The starting design is a 114-residue nanobody, modelled against 30S ribosomal protein S6 from Kallipyga.

Target sequence: MNQYEMVVILRADVEEEDRKKVLNRLIDAIDETGKVLDLDEWGNRKLAYPIDFKKDGYYVVLTYEAEPETVQEVERRARILDNILRYLTVKKEA

Starting nanobody: QVQLQESGGGLVQAGGSLRLSCAASGSTSGIRAMGWYRQAPGKQREFVAISTDSADYYAGSVKGRFTISRDNAKNTVYLQMNSLEPEDTAVYYCNVRIGFAHYWGQGTQVTVSA

Predicted starting complex, target first:
Amino acid sequence: MNQYEMVVILRADVEEEDRKKVLNRLIDAIDETGKVLDLDEWGNRKLAYPIDFKKDGYYVVLTYEAEPETVQEVERRARILDNILRYLTVKKEA
Amino acid sequence: QVQLQESGGGLVQAGGSLRLSCAASGSTSGIRAMGWYRQAPGKQREFVAISTDSADYYAGSVKGRFTISRDNAKNTVYLQMNSLEPEDTAVYYCNVRIGFAHYWGQGTQVTVSA
């Protein structure tokens, strides 16, 4: 397994319950064959550039251990969730 | 400066329960999250549970068995651990988040015997 860091930016206007559902879907996908190492909600922050005419986003950082196929599934789920504006996964060295 | 006082660890047989607590004192204004992580020998520290101002989140391996709760008036977070398994054996660390800073406790040993 490799270690990954995923920054997830959600729409800032999402209700807390819907945000919880989104994050739990990602956690569940990771935990099927991998392991969540950290979840950190940074909260609302200004975007460096507007996304879909939004200037703010709700930032969450997930750190996890997984096989590459699990990373693909996590990203597939993130891609189809309407409340996610952007995500970026970086493989962590060693 | 934030001081974290953890308690509640110990030795327990499989199927048993423990309740961990962690009290934060000192410069505790602006706590945005409190949670629990664990590290078994030879493994990376892993997420167990975190309570934010908006929601509680759990690692899949503990969901349904562990319950996190907070007493915001006392700046204290708890972890009720039920149906313990030998795989839950680890040092459990309290984590408190203020702004971008993370504060860590010294850890409390939980040992679950078969």
């Amino acid at each position: 397994m490799n270690q990954y860091e995923m920054v997830v930016i959600l729409r800032a206007d999402v209700e807390e319950e819907d945000r919880k559902k989104v994050l739990n879907r990602l956690i569940d996908a990771i935990d099927e064959t991998g392991k969540v190492l950290d979840l950190d909600e940074w909260g609302n922050r200004k975007l460096a550039y507007p996304i879909d005419f939004k200037k703010d986003g709700y930032y969450v950082v997930l750190t996890y251990e997984a096989e590459p196929e699990t990373v693909q599934e996590v990203e597939r789920r993130a891609r189809i969730l309407d409340n996610i504006l952007r995500y970026l996964t970086v493989k962590k060295e060693a | 400066q934030v001081q974290l006082q953890e308690s509640g660890g110990g030795l327990v047989q499989a199927g048993g329960s423990l309740r961990l607590s962690c009290a934060a004192s000192g410069s505790t204004s602006g706590i945005r999250a409190m949670g629990w992580y664990r590290q078994a020998p030879g493994k990376q520290r892993e997420f167990v549970a975190i309570s934010t101002d908006s929601a509680d989140y759990y690692a899949g391996s503990v969901k349904g068995r562990f319950t996190i709760s907070r007493d915001n008036a006392k700046n204290t977070v708890y972890l009720q651990m039920n149906s313990l398994e030998p795989e839950d054996t680890a040092v459990y660390y309290c984590n408190v988040r203020i702004g971008f800073a993370h504060y860590w406790g010294q850890g409390t040993q939980v040992t679950v015997s078969a």

Residues are numbered sequentially along each chain, without an antibody numbering scheme. Every structure and outcome here is computed rather than measured, so each verdict on binding is a prediction.

The nanobody lies along a target strand and the neighbouring helix. Its framework residue Phe47 pairs backbone to backbone with target Val36 and Leu37, while CDR2 rests against the helix. Binder Arg32, Tyr37, Arg97 and His102 gather around the target's acidic Asp38 and Asp40.

How does p.Thr52Asn rate as a change to predicted binding? Binder Thr52, in CDR2, hydrogen-bonds to target Glu41.

Result: Beneficial, most likely. Asn52 keeps that bond, while binder Tyr57 loses its own to Glu41. The longer amide may meet the carboxylate more comfortably, though the contacts show no obvious gain. This variant becomes the running best.

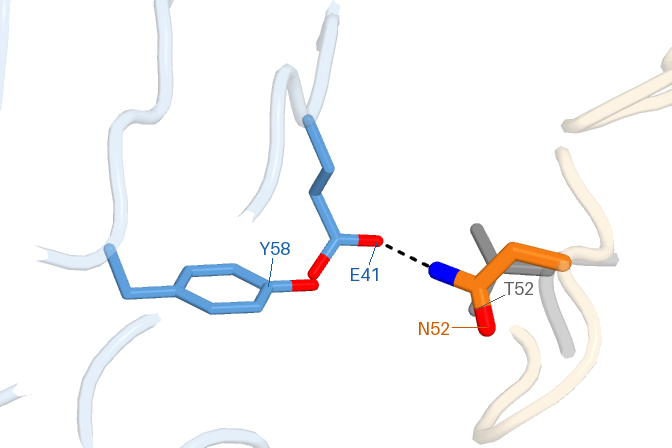
The p.Thr52Asn site beside target Glu41 and Tyr58, with the old side chain gray, the new one orange and target residues blue. Here and below, any dashes link polar atoms that lie close in one sampled model; some don't hold up in repeat predictions, and the text doesn't count them.

Is the target predicted to be bound less tightly after p.Asp53Ser + p.Tyr57Leu + p.Gly99Ala + p.Phe100Tyr? In CDR2, Asp53 has no steady contact and Tyr57 lies against target Lys20, Leu23, Ile27, Leu39 and Glu41. In CDR3, Gly99 grazes target Trp42 and Phe100 rests on it.

Result: Yes, less tightly, by prediction. Ser53 hydrogen-bonds to target Glu16, Ala99 finds no partner and Tyr100 stays on Trp42. Leu57 misses Ile27 and Glu41, a plausible cost, but the four effects cannot be separated.

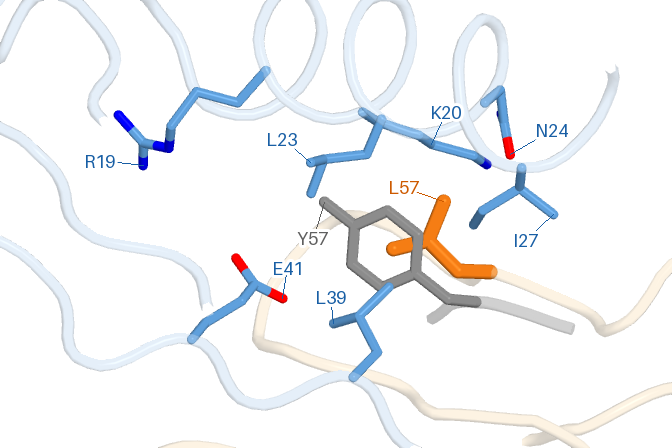
The p.Tyr57Leu site with target Lys20, Leu23, Ile27, Leu39 and Glu41.

What happens to modelled binding with p.Tyr57Leu alone? The binder's tyrosine spans the same five target residues, bridging helix and strand.

Result: Predicted binding gets weaker. Leucine reaches only Lys20, Leu23 and Leu39, so in this setting the smaller side chain seems to leave the patch underfilled. Tyr57 stays.

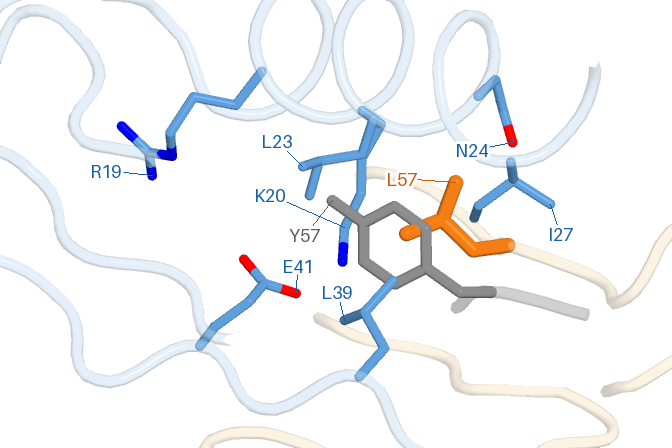
The lone p.Tyr57Leu mutation among target Lys20, Leu23, Ile27, Leu39 and Glu41.

Is the p.His102Lys variant expected to bind worse than the running best? Binder His102, in CDR3, makes one hydrogen bond to target Asp40.

Result: No, it is predicted to bind far better. Lys102 forms salt bridges with both Asp38 and Asp40. Histidine is short and mostly uncharged at neutral pH, so lysine's reach and positive charge probably explain the gain. The mutation is carried forward.

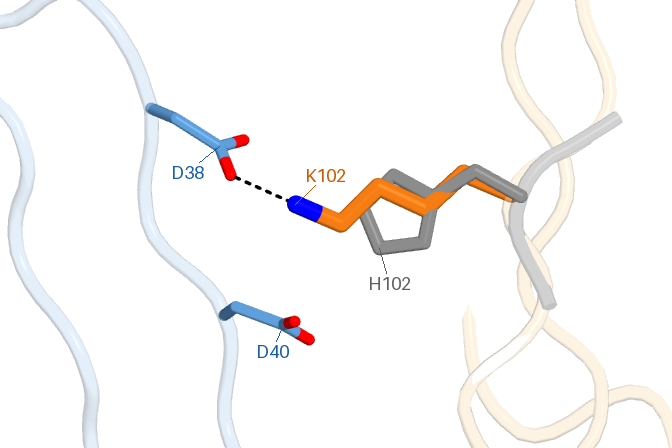
The p.His102Lys site facing target Asp38 and Asp40.

Could p.Ser54Gly + p.Tyr57Leu + p.Phe100Tyr + p.Lys102Arg weaken the modelled interaction? Binder Ser54 hydrogen-bonds to target Glu16, Tyr57 covers its patch, Phe100 touches target Trp42 and Arg45, and Lys102 bridges the two aspartates.

Result: Unlikely; the model expects it to strengthen. Gly54 gives up Glu16 and Tyr100 keeps only Arg45, but Arg102 retains both salt bridges and also packs against Asp40. Leu57 now reaches target Asn24 and Ile27 as well as Lys20, Leu23 and Leu39.

Elsewhere, binder Tyr37 bonds to the backbone of target Leu39, binder Ile50 meets its side chain, and binder Asn52 bonds to target Tyr58. Binder Arg32 and Arg97 each lose a salt bridge. The interface seems to have resettled, with no single mutation clearly responsible, and all four enter the running best.

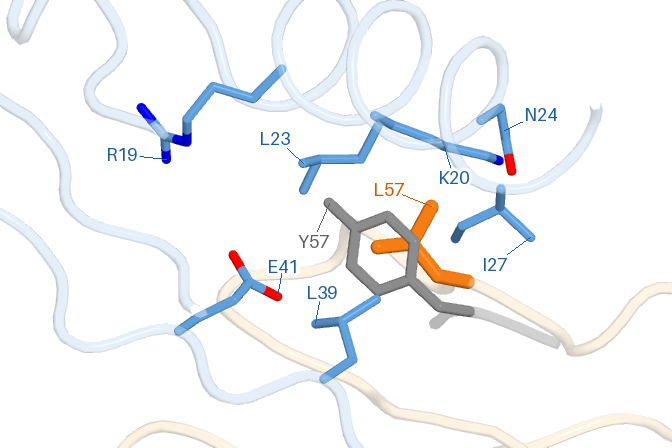
The p.Tyr57Leu site with target Lys20, Leu23, Asn24, Ile27 and Leu39.

How does p.Arg97Lys rate? Binder Arg97, in CDR3, pairs with target Asp40 and leans on Trp42, close to the like-charged Arg45.

Result: Neutral, most likely. Lys97 keeps the salt bridge and lies against target Glu41 instead, suggesting that either positive side chain can serve. Arg97 is retained.

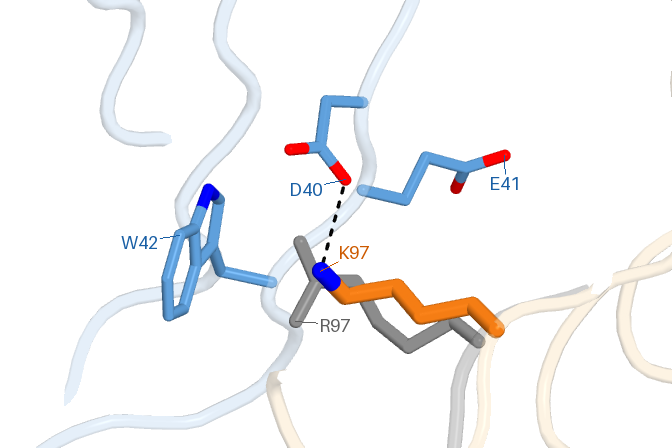
The p.Arg97Lys site near target Asp40, Glu41 and Trp42.

Will the predicted hold be looser after p.Arg32Ile + p.Asn52His + p.Arg97Tyr + p.Tyr100Asp? Binder Arg32, in CDR1, bonds to target Tyr58 and the Trp42 backbone. Asn52 bonds to target Glu41 and Tyr58, Arg97 pairs with Asp40, and Tyr100 rests on Arg45.

Result: Yes, much looser in the prediction. Ile32 and Asp100 have no steady partners. His52 bonds to target Glu16 and Glu41, and Tyr97 to the Leu39 backbone, with no salt bridge. Removing two positive charges and adding a negative one probably suits this acidic surface poorly, though no mutation is isolated.

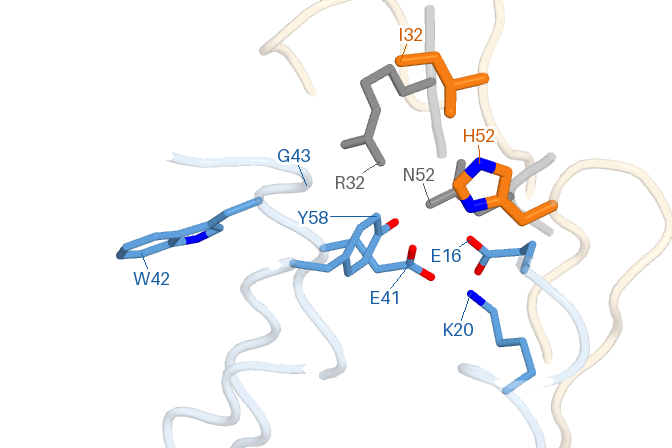
The p.Asn52His and p.Arg32Ile sites with target Glu16, Glu41, Trp42 and Tyr58.

What does p.Tyr100Phe do to computed binding? The binder's Tyr100 lies against target Arg45.

Result: Predicted binding is roughly unchanged. Phenylalanine makes the same contact, so the hydroxyl appears dispensable. Tyr100 stays.

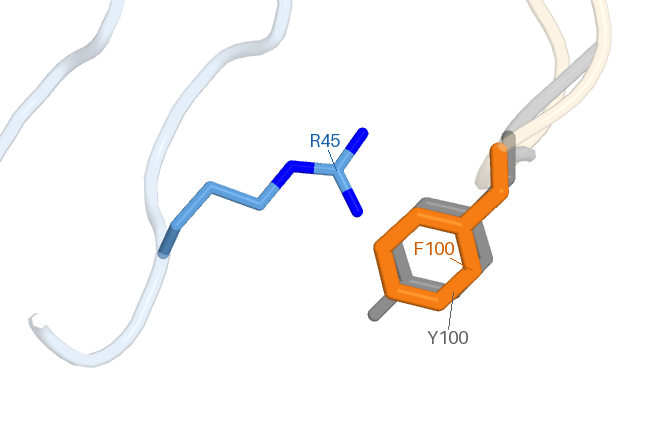
The p.Tyr100Phe site next to target Arg45.

Is the p.Arg102Leu variant expected to bind worse than the running best? Binder Arg102 forms salt bridges with target Asp38 and Asp40.

Result: Yes, far worse, according to the model. Leu102 makes no lasting contact. A hydrocarbon side chain offers nothing to two carboxylates, which supports positive charge as the key property here.

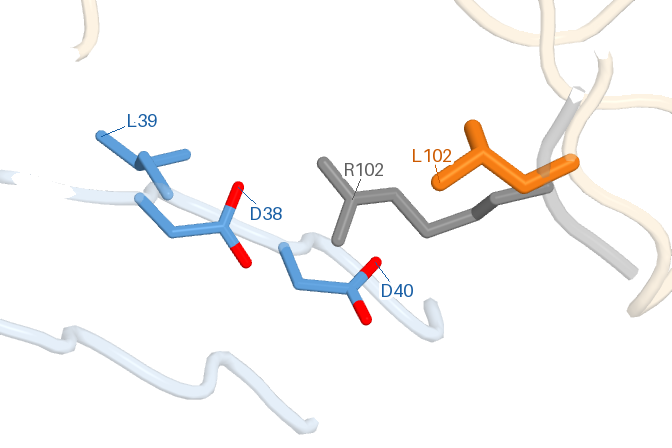
The p.Arg102Leu site opposite target Asp38, Leu39 and Asp40.

Could p.Asp53Asn + p.Gly54Ser + p.Tyr100Phe + p.Arg102His weaken the modelled interaction? Binder Asp53 touches target Glu16, Gly54 has no partner, Tyr100 meets Arg45, and Arg102 holds both aspartates.

Result: Yes, it is predicted to weaken it greatly. Ser54 takes over Glu16 from position 53, Phe100 moves to Trp42, and His102 manages only a hydrogen bond to Asp40. Binder Arg32 and Arg97 regain salt bridges, but the recently gained contacts of Tyr37, Ile50 and Asn52 vanish. Given the single mutations at 102, its lost charge is the leading suspect.

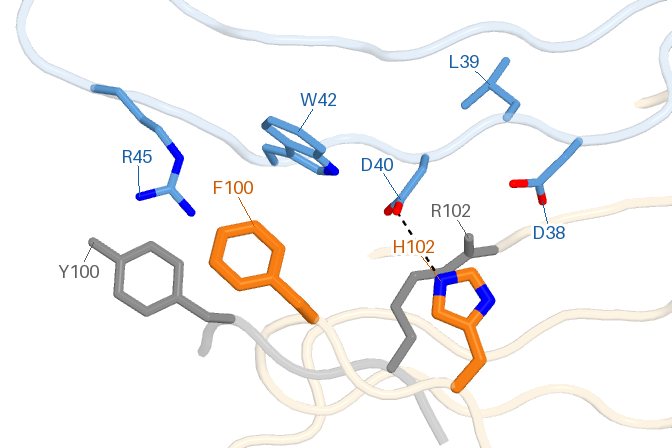
The p.Arg102His and p.Tyr100Phe sites with target Asp38, Asp40, Trp42 and Arg45.

How does p.Asp53Ser + p.Asp56Ser + p.Leu57Pro + p.Tyr100Lys rate? Binder Asp53 meets target Glu16, Asp56 skims Lys20, Leu57 sits between helix and strand, and Tyr100 rests on Arg45.

Result: Very harmful, most likely. The nanobody shifts, and its framework Gln44 and Glu46 let go of target Gln3 and Lys35. Pro57 keeps only Leu39, the serines make little or no contact, and Lys100 lies on Trp42. Proline's short reach and constrained backbone may be responsible, but the other mutations could contribute.

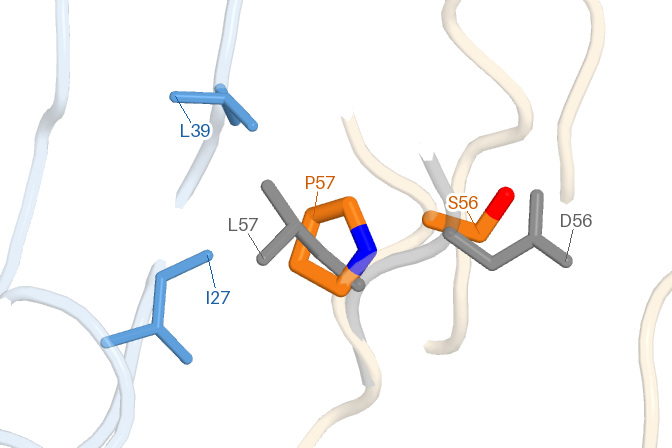
The p.Leu57Pro and p.Asp56Ser sites with target Ile27 and Leu39, the old binder laid onto the new pose.

Is the target expected to be held less tightly after p.Tyr58Phe? The binder's own Tyr58, in CDR2, only brushes target Ile27.

Result: No, about equally tightly, by prediction. Phe58 just grazes target Asn24 and Ile27, so this position seems too peripheral for the hydroxyl to matter. The running best is unchanged.

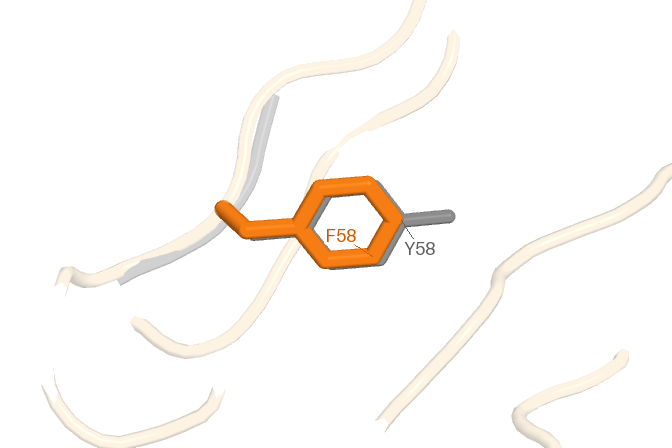
The binder's p.Tyr58Phe site, with no target residue close enough to be drawn.

What happens if we go with p.Asp53His? Binder Asp53 sits against target Glu16 on the helix.

Result: Little changes in predicted binding. His53 touches the same residue without forming a bond, so removing the negative charge apparently buys nothing. Asp53 stays.

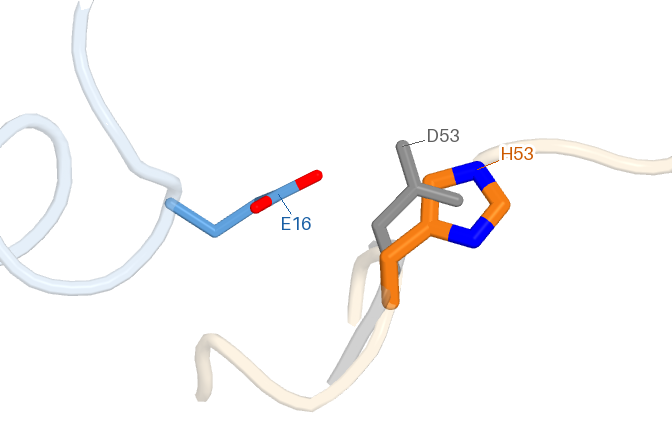
The p.Asp53His site beside target Glu16.

Is the p.Ala59Asp variant predicted to bind worse than the running best? Binder Ala59, in CDR2, makes a glancing contact with target Asp31.

Result: Yes, it is expected to bind far worse. Asp59 puts a negative charge beside Asp31, and binder Ile50 and Arg97 lose their packing on target Leu39 and Trp42. Repulsion plausibly unsettles the wider interface, so even a lightly touching position can be sensitive.

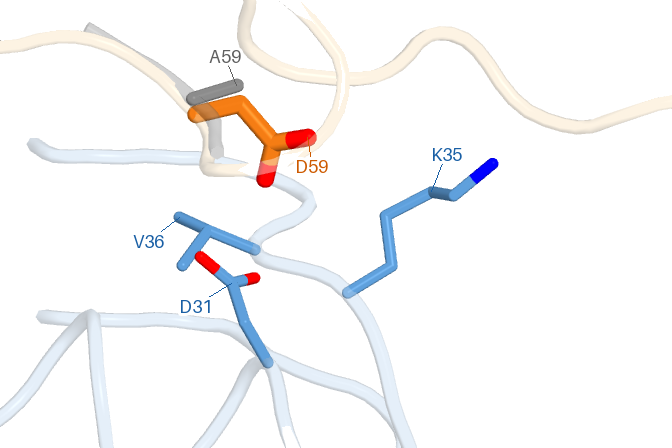
The p.Ala59Asp site near target Asp31, Lys35 and Val36.

Could p.Asp53Glu weaken the modelled interaction? Again, the binder's aspartate touches only target Glu16.

Result: Unlikely; predicted binding stays similar. Glu53 keeps the contact despite bringing like charges close, and binder Leu57 slips off target Leu39. These flexible side chains may have room to keep the repulsion mild. The mutation is not adopted.

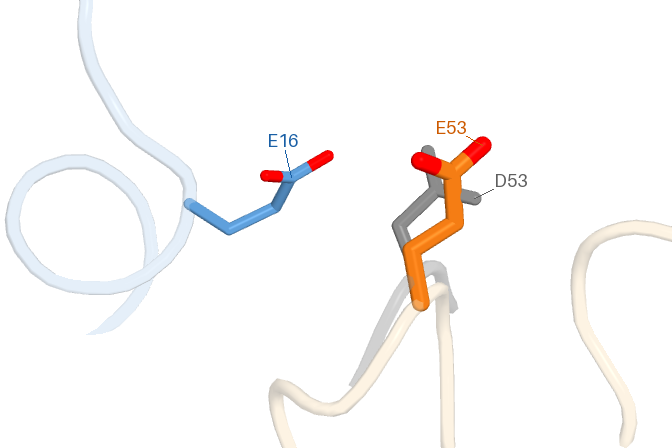
The p.Asp53Glu site alongside target Glu16.

How does p.Ile50Thr + p.Asp53Ser + p.Asp56Leu + p.Arg97Trp rate? Binder Ile50 packs against target Leu39, Asp53 touches Glu16, Asp56 skims Lys20, and Arg97 engages Asp40 and Trp42.

Result: Very harmful, most likely. The model cannot place this variant reliably, so its contacts are unknown. Giving up a hydrophobic contact and swapping a salt-bridging arginine for a bulky ring are possible causes, but remain guesses.

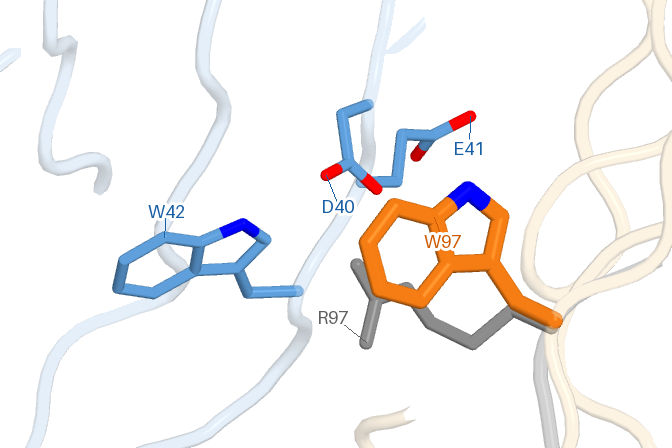
The p.Arg97Trp site with target Asp40, Glu41 and Trp42, the variant laid onto the earlier design's pose.

Is the target predicted to be bound less tightly after p.Leu57Tyr? Binder Leu57 touches target Lys20, Leu23, Asn24, Ile27 and Leu39.

Result: Yes, much less tightly in the model. Tyrosine trades Asn24 for Glu41. Binder Arg97 regains its bridge to Asp38, but Tyr37 and Ile50 lose target Leu39, and Asn52 loses target Tyr58. Tyrosine beat leucine earlier, so the preference evidently depends on the rest of the binder: the larger ring may prevent the resettled fit.

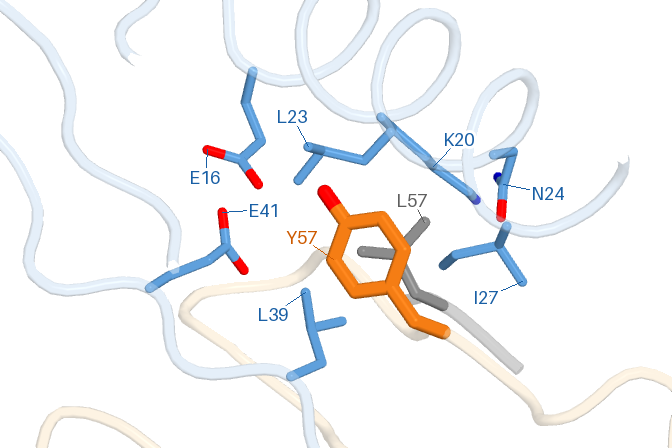
The p.Leu57Tyr site among target Lys20, Leu23, Asn24, Ile27, Leu39 and Glu41.

The best design overall carries p.Thr52Asn + p.Ser54Gly + p.Tyr57Leu + p.Phe100Tyr + p.His102Arg. It is predicted to bind far better than the start, with a confidently modelled interface.

Final nanobody: QVQLQESGGGLVQAGGSLRLSCAASGSTSGIRAMGWYRQAPGKQREFVAISNDGADLYAGSVKGRFTISRDNAKNTVYLQMNSLEPEDTAVYYCNVRIGYARYWGQGTQVTVSA

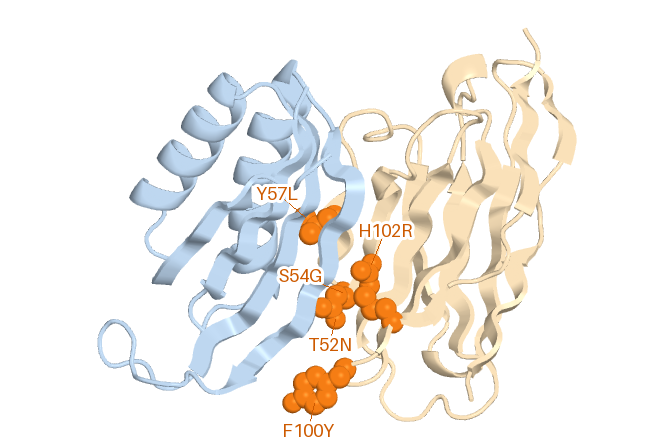
The whole final complex, with the target pale blue, the binder pale orange and side chains that differ from the start as orange spheres.

The predictions most clearly favor a long, positive side chain at binder position 102, lysine or arginine, reaching target Asp38 and Asp40. Position 97 supports it with either residue. Binder position 57 needs a hydrophobic side chain between the target helix and Leu39, with leucine preferred in the final setting and tyrosine in the earlier one. Asparagine is favored over threonine at 52, facing target Glu41.

Around these, the best model keeps binder Phe47's backbone pairing, Tyr37 and Ile50 on target Leu39, and Arg32's hydrogen bonds, though none was tested alone. Binder positions 58 and 100 accept phenylalanine or tyrosine, and 53 tolerates aspartate, glutamate or histidine. The predictions argue against losing the charge at 102, placing an acid at 59 beside target Asp31, and, less certainly, putting proline at 57 or stripping the positive charges from 32 and 97.